Ranking minibinder variants against a bacterial WYL domain-containing protein

The site on this bacterial WYL domain-containing protein poses a problem of mixed chemistry. Hydrophobic side chains from its helices and strands lie among acidic residues, lysines and backbone polar groups, so a binder has to cover greasy surface while accommodating neighbors that are well solvated by water. The binder here is a helical miniprotein of 78 residues. All structures and outcomes are computed rather than measured, so each statement about binding is a prediction from a modeled interface.

Target sequence: MLELIIDAINKRKEIIFTYSGLNRTAQPAAVGVSTAGNIVLRCFQTKGAHVTAGHEWDLCRVDQISNLSITENVFDDDPPNYRKGDRGMQKIFAEL

Starting binder sequence: MDPILDAVIWLYYRLRKNPRHAYYREYFKRAALRWLRDNGYGREVARLEADGQFSEATFQRLFRIMEPIVDRYERQQA

Predicted starting complex, target first:
């Protein structure tokens, strides 16, 4: 799982996954170790009825992600308001 | 730096300090096997994965395989 997310970030590909009972389509932006020591994914959700304007960003525990797949959809622009150096991570394994 | 190997190195040093950390052990195993498979260690991966339960002994073999790789990579980055 972690290795696939790293691949998607480096290749700037959208991912599809299940998290908290919801199907997500998102641009993966950073994966690393949270300040609490969990492996986490910061992502910008691009599709889904649950996604509302201004609430697209989510921080997901990788151990709670299921059914992850990397799509062929490449994103050229950084997600809105993306900044390197995620303050929620003590170690970043990959970022845009 | 290869970001998969960077993750493996970070986890490796955490597990050297705290070898009982079950959460990091699983991520280390998956990432290390992936890196080994992609970097010419297919025979070693096949031998490790032949243990379908991936026993503690097999995990320690994986850890020992990674040790010289981690050391070599760290020297090259100096």

In the starting model, the binder's first helix lays P3 and I4 against target I6 and A7 against target F93. Binder W10 covers target V33, K91 and F93, while binder D6 pairs with K91. The second helix contributes Y23, Y24, Y27 and R34. Each mutant is made from, and compared with, the best design so far, called the reference. Mutations always refer to the binder.

The R34H mutant is expected to bind about as well as the starting design. The arginine, on the second helix, rests against target E3 and forms a salt bridge with target D7, whereas histidine keeps only the E3 contact. The ion pair apparently adds little net benefit, perhaps because water competes well for both charges. The reference is unchanged.

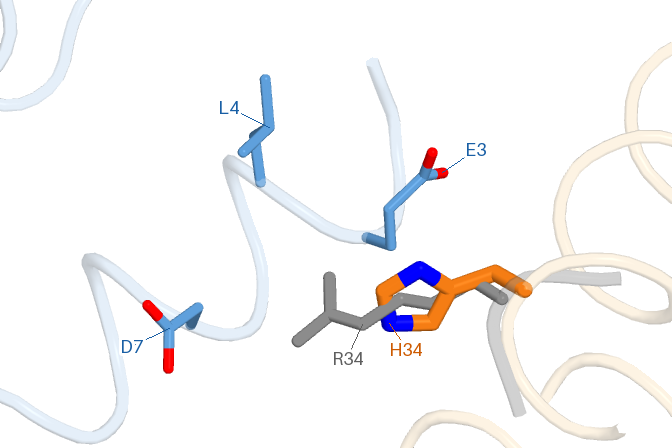
R34H beside target E3, L4 and D7, with the old side chain in gray, the new one in orange and target residues in blue. Each close-up shows one of several predicted models, with close polar atoms joined by dashes; the description keeps to bonds found in a majority of the models.

Combining Y23V with R34N is predicted to impair binding. Binder Y23 lies against target N38, I39 and D63 and hydrogen bonds to the I39 backbone, but the short valine only grazes D63. Asparagine at 34 keeps target E3 and loses the salt bridge, just as histidine did. That makes the lost ring at 23 the likelier cause, although the pair does not isolate it.

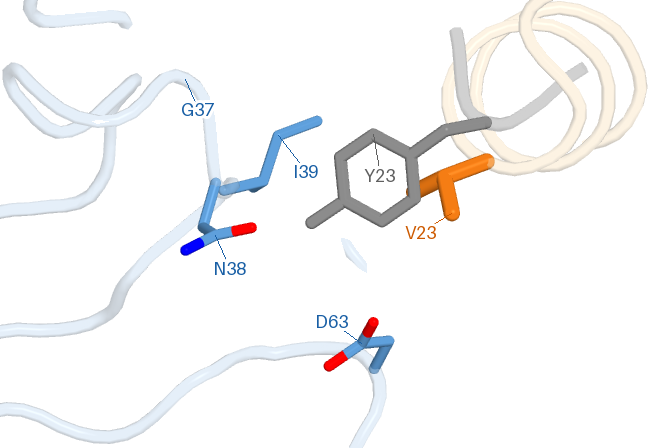
Y23V with target G37, N38, I39 and D63.

The mutant carrying W10D and Y27H is expected to be a much weaker binder. In the reference, W10 covers part of the target's strands, while Y27 meets target L2, I39 and V62 and hydrogen bonds to the D63 backbone. The mutant cannot be placed reliably, so its contacts are unknown. Putting a small carboxylate where an indole covered nonpolar surface is plausibly costly, and the histidine may add to that.

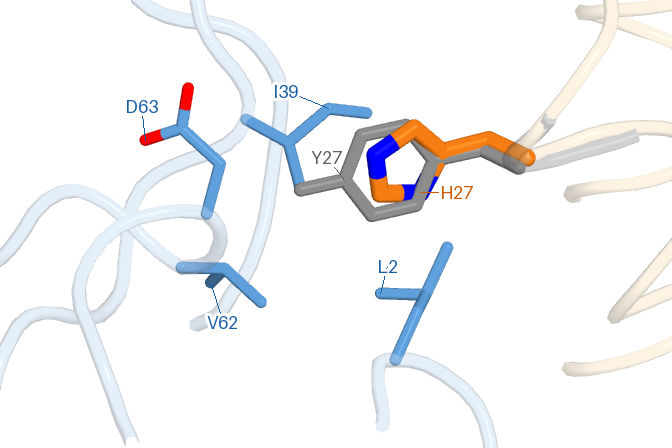
Y27H laid onto the earlier design's pose, with target L2, I39, V62 and D63.

P3Q, near the start of the first helix, leaves predicted binding about the same. Proline touches target I6, whereas glutamine hydrogen bonds to target N10 and lies against A94. This looks like an even trade, with the new hydrogen bond perhaps only repaying the cost of desolvating the amide. Proline stays.

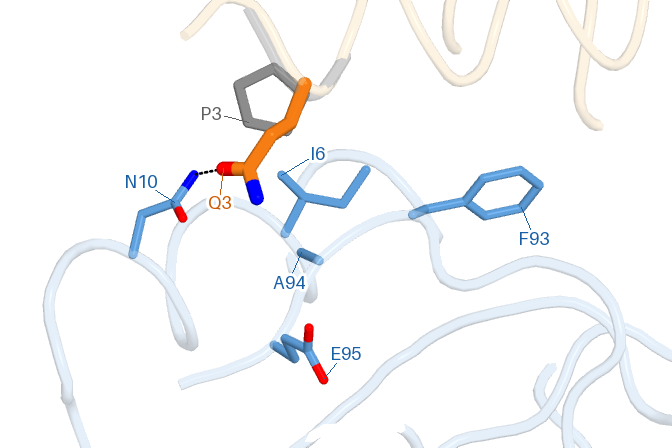
P3Q among target I6, N10, F93 and A94.

Together, P3I and Y24W are predicted to impair binding severely. The original residues supply a contact with target I6 and, from Y24, a hydrogen bond to the backbone of target G37. No dependable bound arrangement emerges for the mutant. The bulkier indole might fit poorly near G37, or isoleucine might disturb the start of the helix, but neither mutation can be singled out.

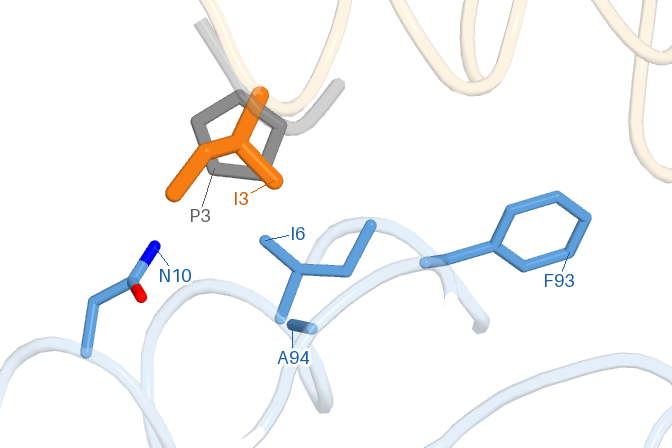
P3I with target I6, N10, F93 and A94.

W10I on its own is expected to give a far weaker binder. Again the model does not settle on a trustworthy complex, but here a single mutation is responsible. Since isoleucine is also hydrophobic, greasiness alone seems insufficient. The broad, flat indole is probably needed to span target V33, K91 and F93, a reading that also fits the mutant containing W10D.

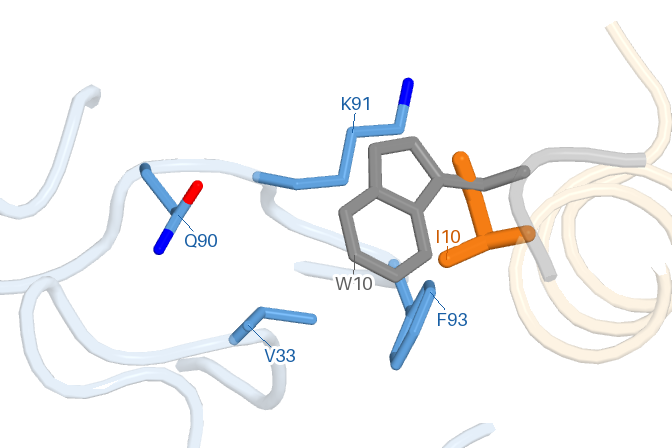
W10I facing target V33, Q90, K91 and F93.

Taken alone, Y27H is predicted to impair binding. Histidine still reaches target I39 and V62, but it loses both the contact with target L2 and the hydrogen bond to the D63 backbone. A smaller, more polar ring is presumably a poor match for this aliphatic patch, though this mutant cannot tell us which loss matters more.

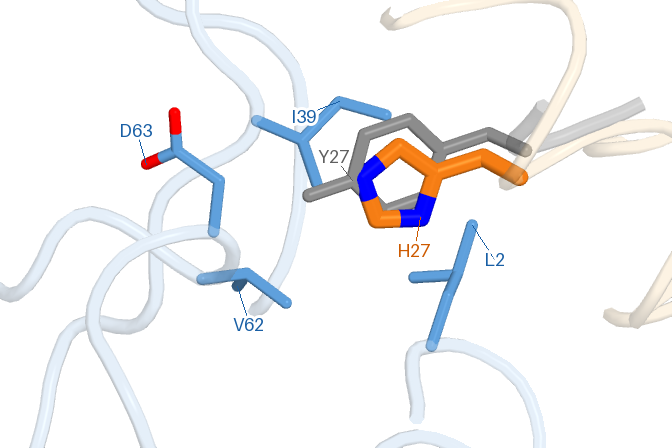
Y27H beside target L2, I39, V62 and D63.

With I4L, no appreciable change in binding is expected. The side chain moves its contact from target I6 to E3 on the same helix, and elsewhere binder R34 loses its salt bridge to target D7. Either isomer seems acceptable at position 4, and the bridge again looks dispensable. The starting design remains the reference.

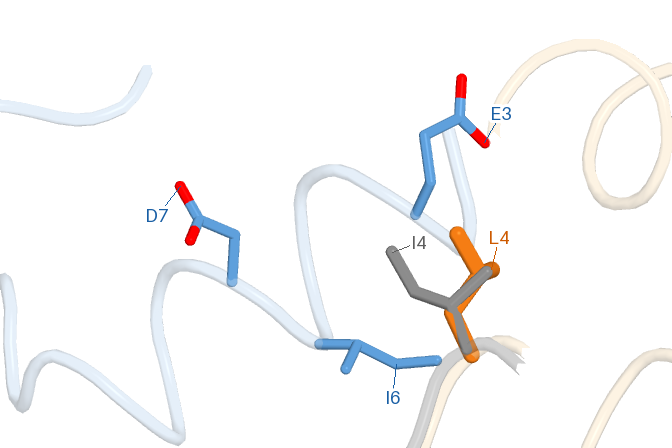
I4L next to target E3, I6 and D7.

The pair Y27L and R34H is predicted to bind much like the reference and is not kept. Leucine gives up the tyrosine's hydrogen bond and only brushes target M1, L2 and I39, while histidine retains target E3 without the salt bridge. Other binder residues adjust: W10 gains target I39, and Y23 leaves target N38 and I39 to hydrogen bond with the V62 backbone. These adjustments may compensate, and they suggest that position 27 can manage without a hydrogen bond.

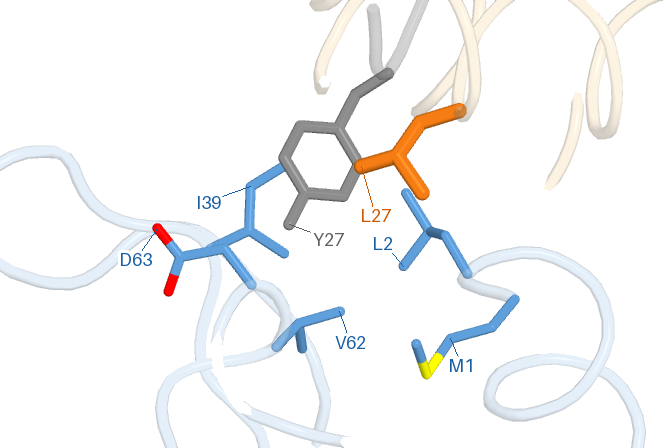
Y27L with target M1, L2, I39, V62 and D63.

A7M is expected to make a weaker binder. Alanine, on the first helix, sits against target F93, and methionine keeps that contact while extending to target L2 and I6. The added contacts do not explain the decline. One possibility is that the space suits a methyl group, and a long, flexible side chain fits only at some cost.

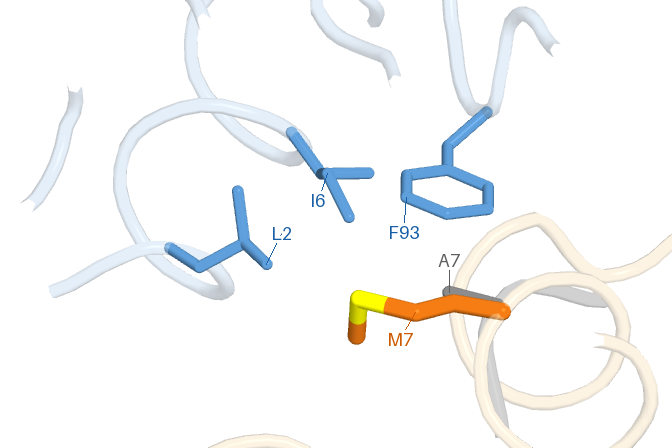
A7M among target L2, I6 and F93.

Y23F is predicted to improve binding greatly, and this mutant becomes the reference. Without its hydroxyl, the ring keeps target D63 but loses N38 and I39, including the backbone hydrogen bond. Binder W10 now reaches target I39, while binder Y24 loses its hydrogen bond to target G37 and binder R34 its packing against target E3. So many losses make the size of the gain hard to read from contacts. The hydroxyl may have been expensive to bury, or may have held the helices in a less favorable position.

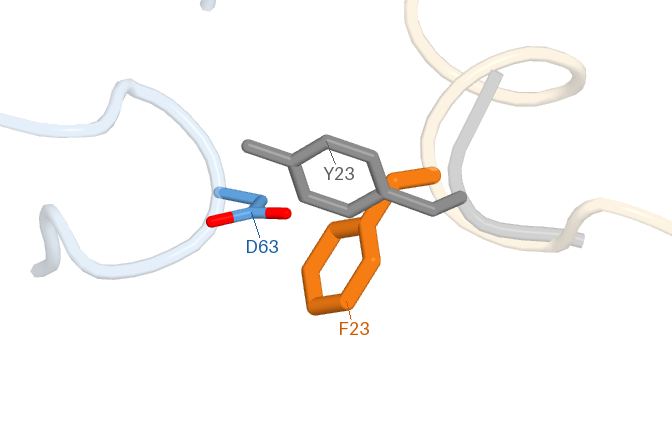
Y23F near target D63, with the old binder laid onto the new pose.

On this new background, I4Y makes little difference to predicted binding. Isoleucine now touches target E3 and I6, and tyrosine keeps both while adding packing against target D7 and a hydrogen bond to its backbone. Binder P3 gains target A94, but W10 loses target K91. The gains and the loss may cancel, and the mutation is not retained.

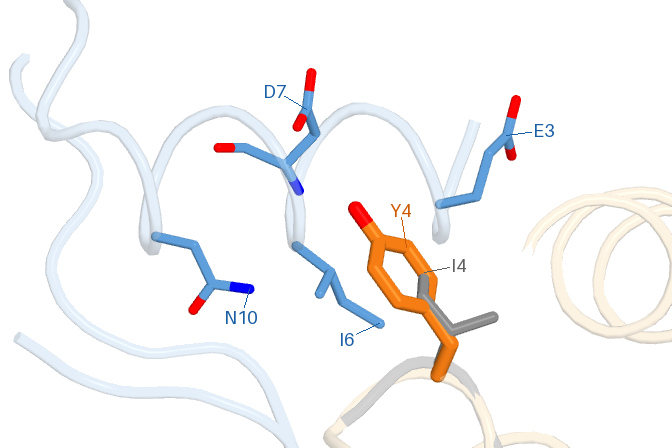
I4Y alongside target E3, I6, D7 and N10.

The mutant with I4L and Y27L is expected to be a stronger binder, and both mutations are carried forward. Binder L4 keeps target E3 and releases I6. Binder L27 settles on target L2, giving up the tyrosine's contacts with I39, V62 and the D63 backbone. Meanwhile, binder F23 gains target V62 and R34 regains target E3, so the smaller residue at 27 may let the phenyl ring seat better. Neither leucine brought a predicted gain earlier, which suggests that the benefit depends on their pairing or on the background, now including F23.

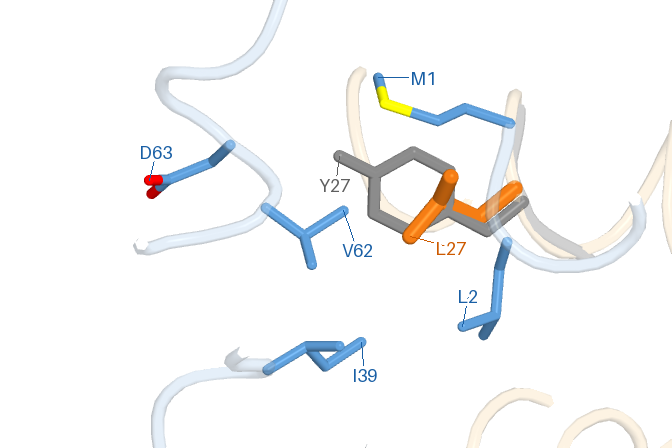
Y27L and the surrounding target M1, L2, I39, V62 and D63.

A large loss of binding is predicted for P3Y with R30I. Proline at this stage touches target A94, and tyrosine spreads further, over I6, N10 and F93 as well. On the second helix, isoleucine preserves R30's packing against target E3 but cannot reproduce its salt bridge. Covering that carboxylate while removing its partner could be costly, as could crowding at position 3, and the two effects are not separated.

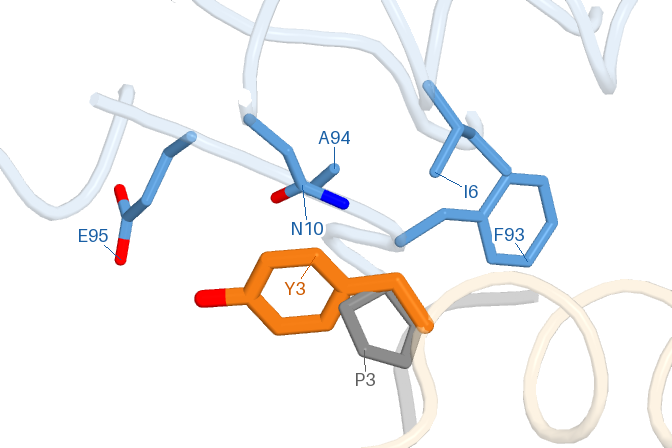
P3Y against target I6, N10, F93 and A94.

Y13Q is predicted to improve binding and joins the reference. Neither tyrosine nor glutamine at this first-helix position makes a persistent contact with the target, and the only accompanying change is that binder R34 no longer rests on target E3. The contacts do not account for the gain, which may arise indirectly within the binder.

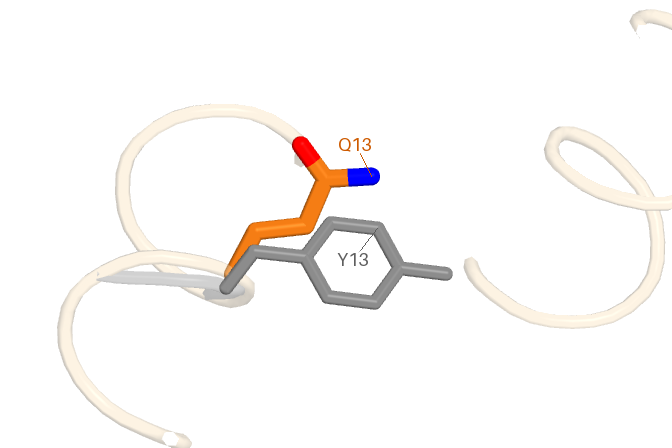
Y13Q on the binder, with no target residue close enough to be drawn.

Introducing both L4F and L27F is expected to yield a much weaker binder. F4 adds target L2 and I6 to the E3 contact, F27 leaves target L2 for I39, V62 and D63, and the whole binder shifts. Its W10 loses target I39, its F23 trades target V62 for N38, its P3 moves from target A94 to I6, and its Y24 recovers the hydrogen bond to target G37. This resembles the starting arrangement, suggesting that the larger rings together undo the more favorable seating.

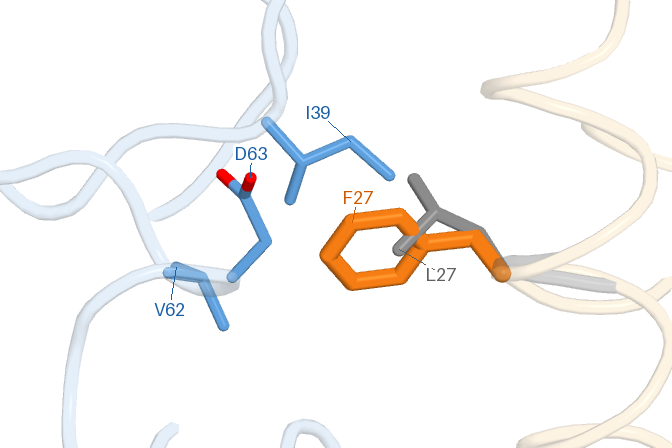
L27F with target I39, V62 and D63, the old binder laid onto the new pose.

A7S combined with Y24R is predicted to impair binding sharply. Serine keeps target F93 and adds L2, but brings a hydroxyl into nonpolar surroundings. Binder Y24, which in this reference lies against target I39, becomes an arginine that makes only glancing contact with target G37. Either the added polarity or the lost aromatic packing could be responsible.

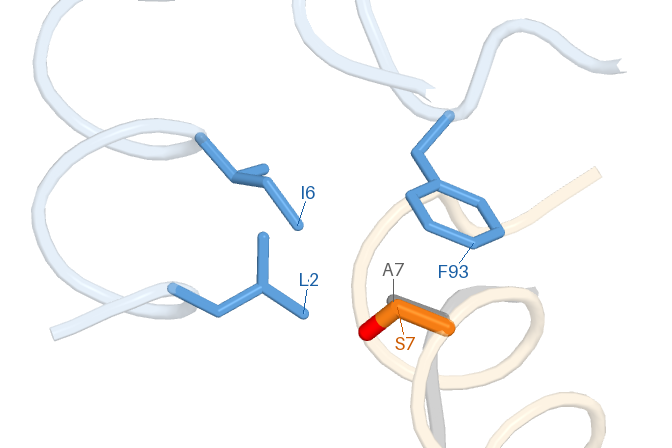
A7S beside target L2, I6 and F93.

The L4M and F23R mutant is expected to be a weaker binder. Methionine keeps target E3 and adds I6, while arginine stays against target D63 but loses V62. Despite the complementary charges, no salt bridge with D63 appears. Since position 4 has tolerated other side chains, loss of the phenyl ring is the more plausible cause, though it is not tested alone.

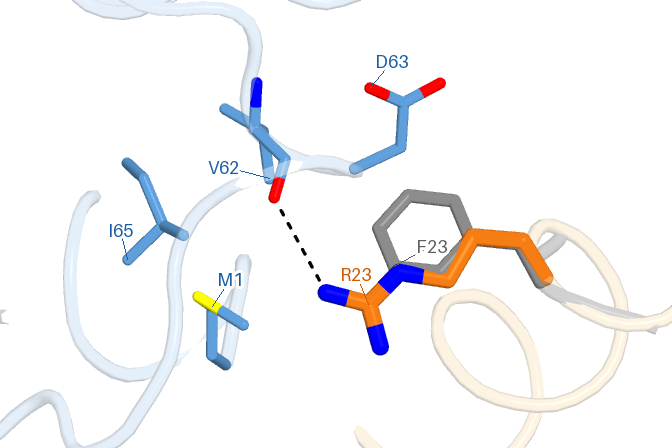
F23R near target M1, V62, D63 and I65.

For D6L with A7M, the prediction is a far weaker binder. Leucine replaces the salt bridge to target K91 with marginal contacts to K91 and F93, and methionine again reaches target L2, I6 and F93. Binder P3 gains target I6, binder L4 loses target E3, and binder R34 is no longer close to the like charge of target K11. A7M was already unfavorable alone. Losing the ion pair may deepen the penalty, but the backgrounds differ.

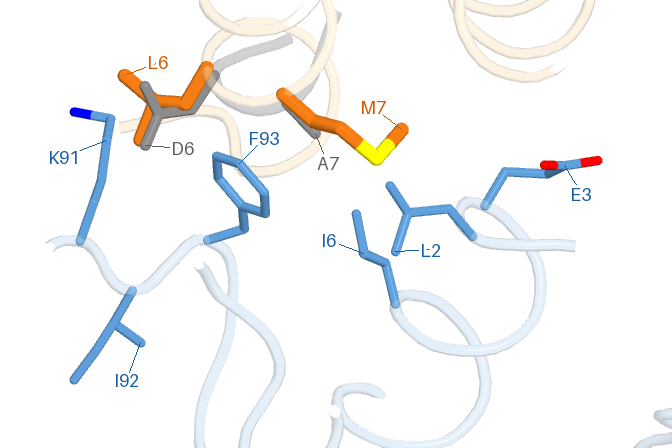
D6L and A7M with target L2, E3, I6, K91 and F93.

The best design in the series carries I4L, Y13Q, Y23F and Y27L. Its interface is modeled with confidence, and it is expected to be a much stronger binder than the starting design.

Final binder sequence: MDPLLDAVIWLYQRLRKNPRHAFYRELFKRAALRWLRDNGYGREVARLEADGQFSEATFQRLFRIMEPIVDRYERQQA

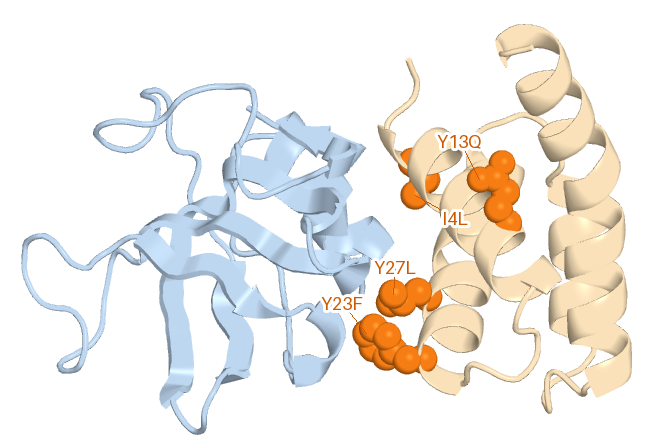
The final complex, with the target in pale blue, the binder in pale orange and side chains that differ from the start as orange spheres.

Against this target, the predictions favor a hydrophobic center with closely matched side-chain sizes. On the binder's first helix, that means tryptophan at 10, spanning target V33, I39, K91 and F93, and a small alanine at 7 against F93. On the second, they favor phenylalanine at 23 over target V62 and D63, accompanied by leucine at 27 on target L2 and tyrosine at 24 on target I39. Position 4 is more tolerant, with leucine in the best combination, position 3 accepts proline or glutamine, and glutamine is preferred to tyrosine at 13 without any lasting target contact.

Around that center, the predictions support keeping binder D6 paired with target K91 and binder R30 with target E3, although the evidence for these, as for Y24, comes only from double mutants. The bridge from binder R34 to target D7 appears to matter less. They argue against shrinking position 10, lengthening position 7, placing histidine at 27, or putting phenylalanine at both 4 and 27, and extra contacts or hydrogen bonds are by themselves a poor guide to stronger predicted binding.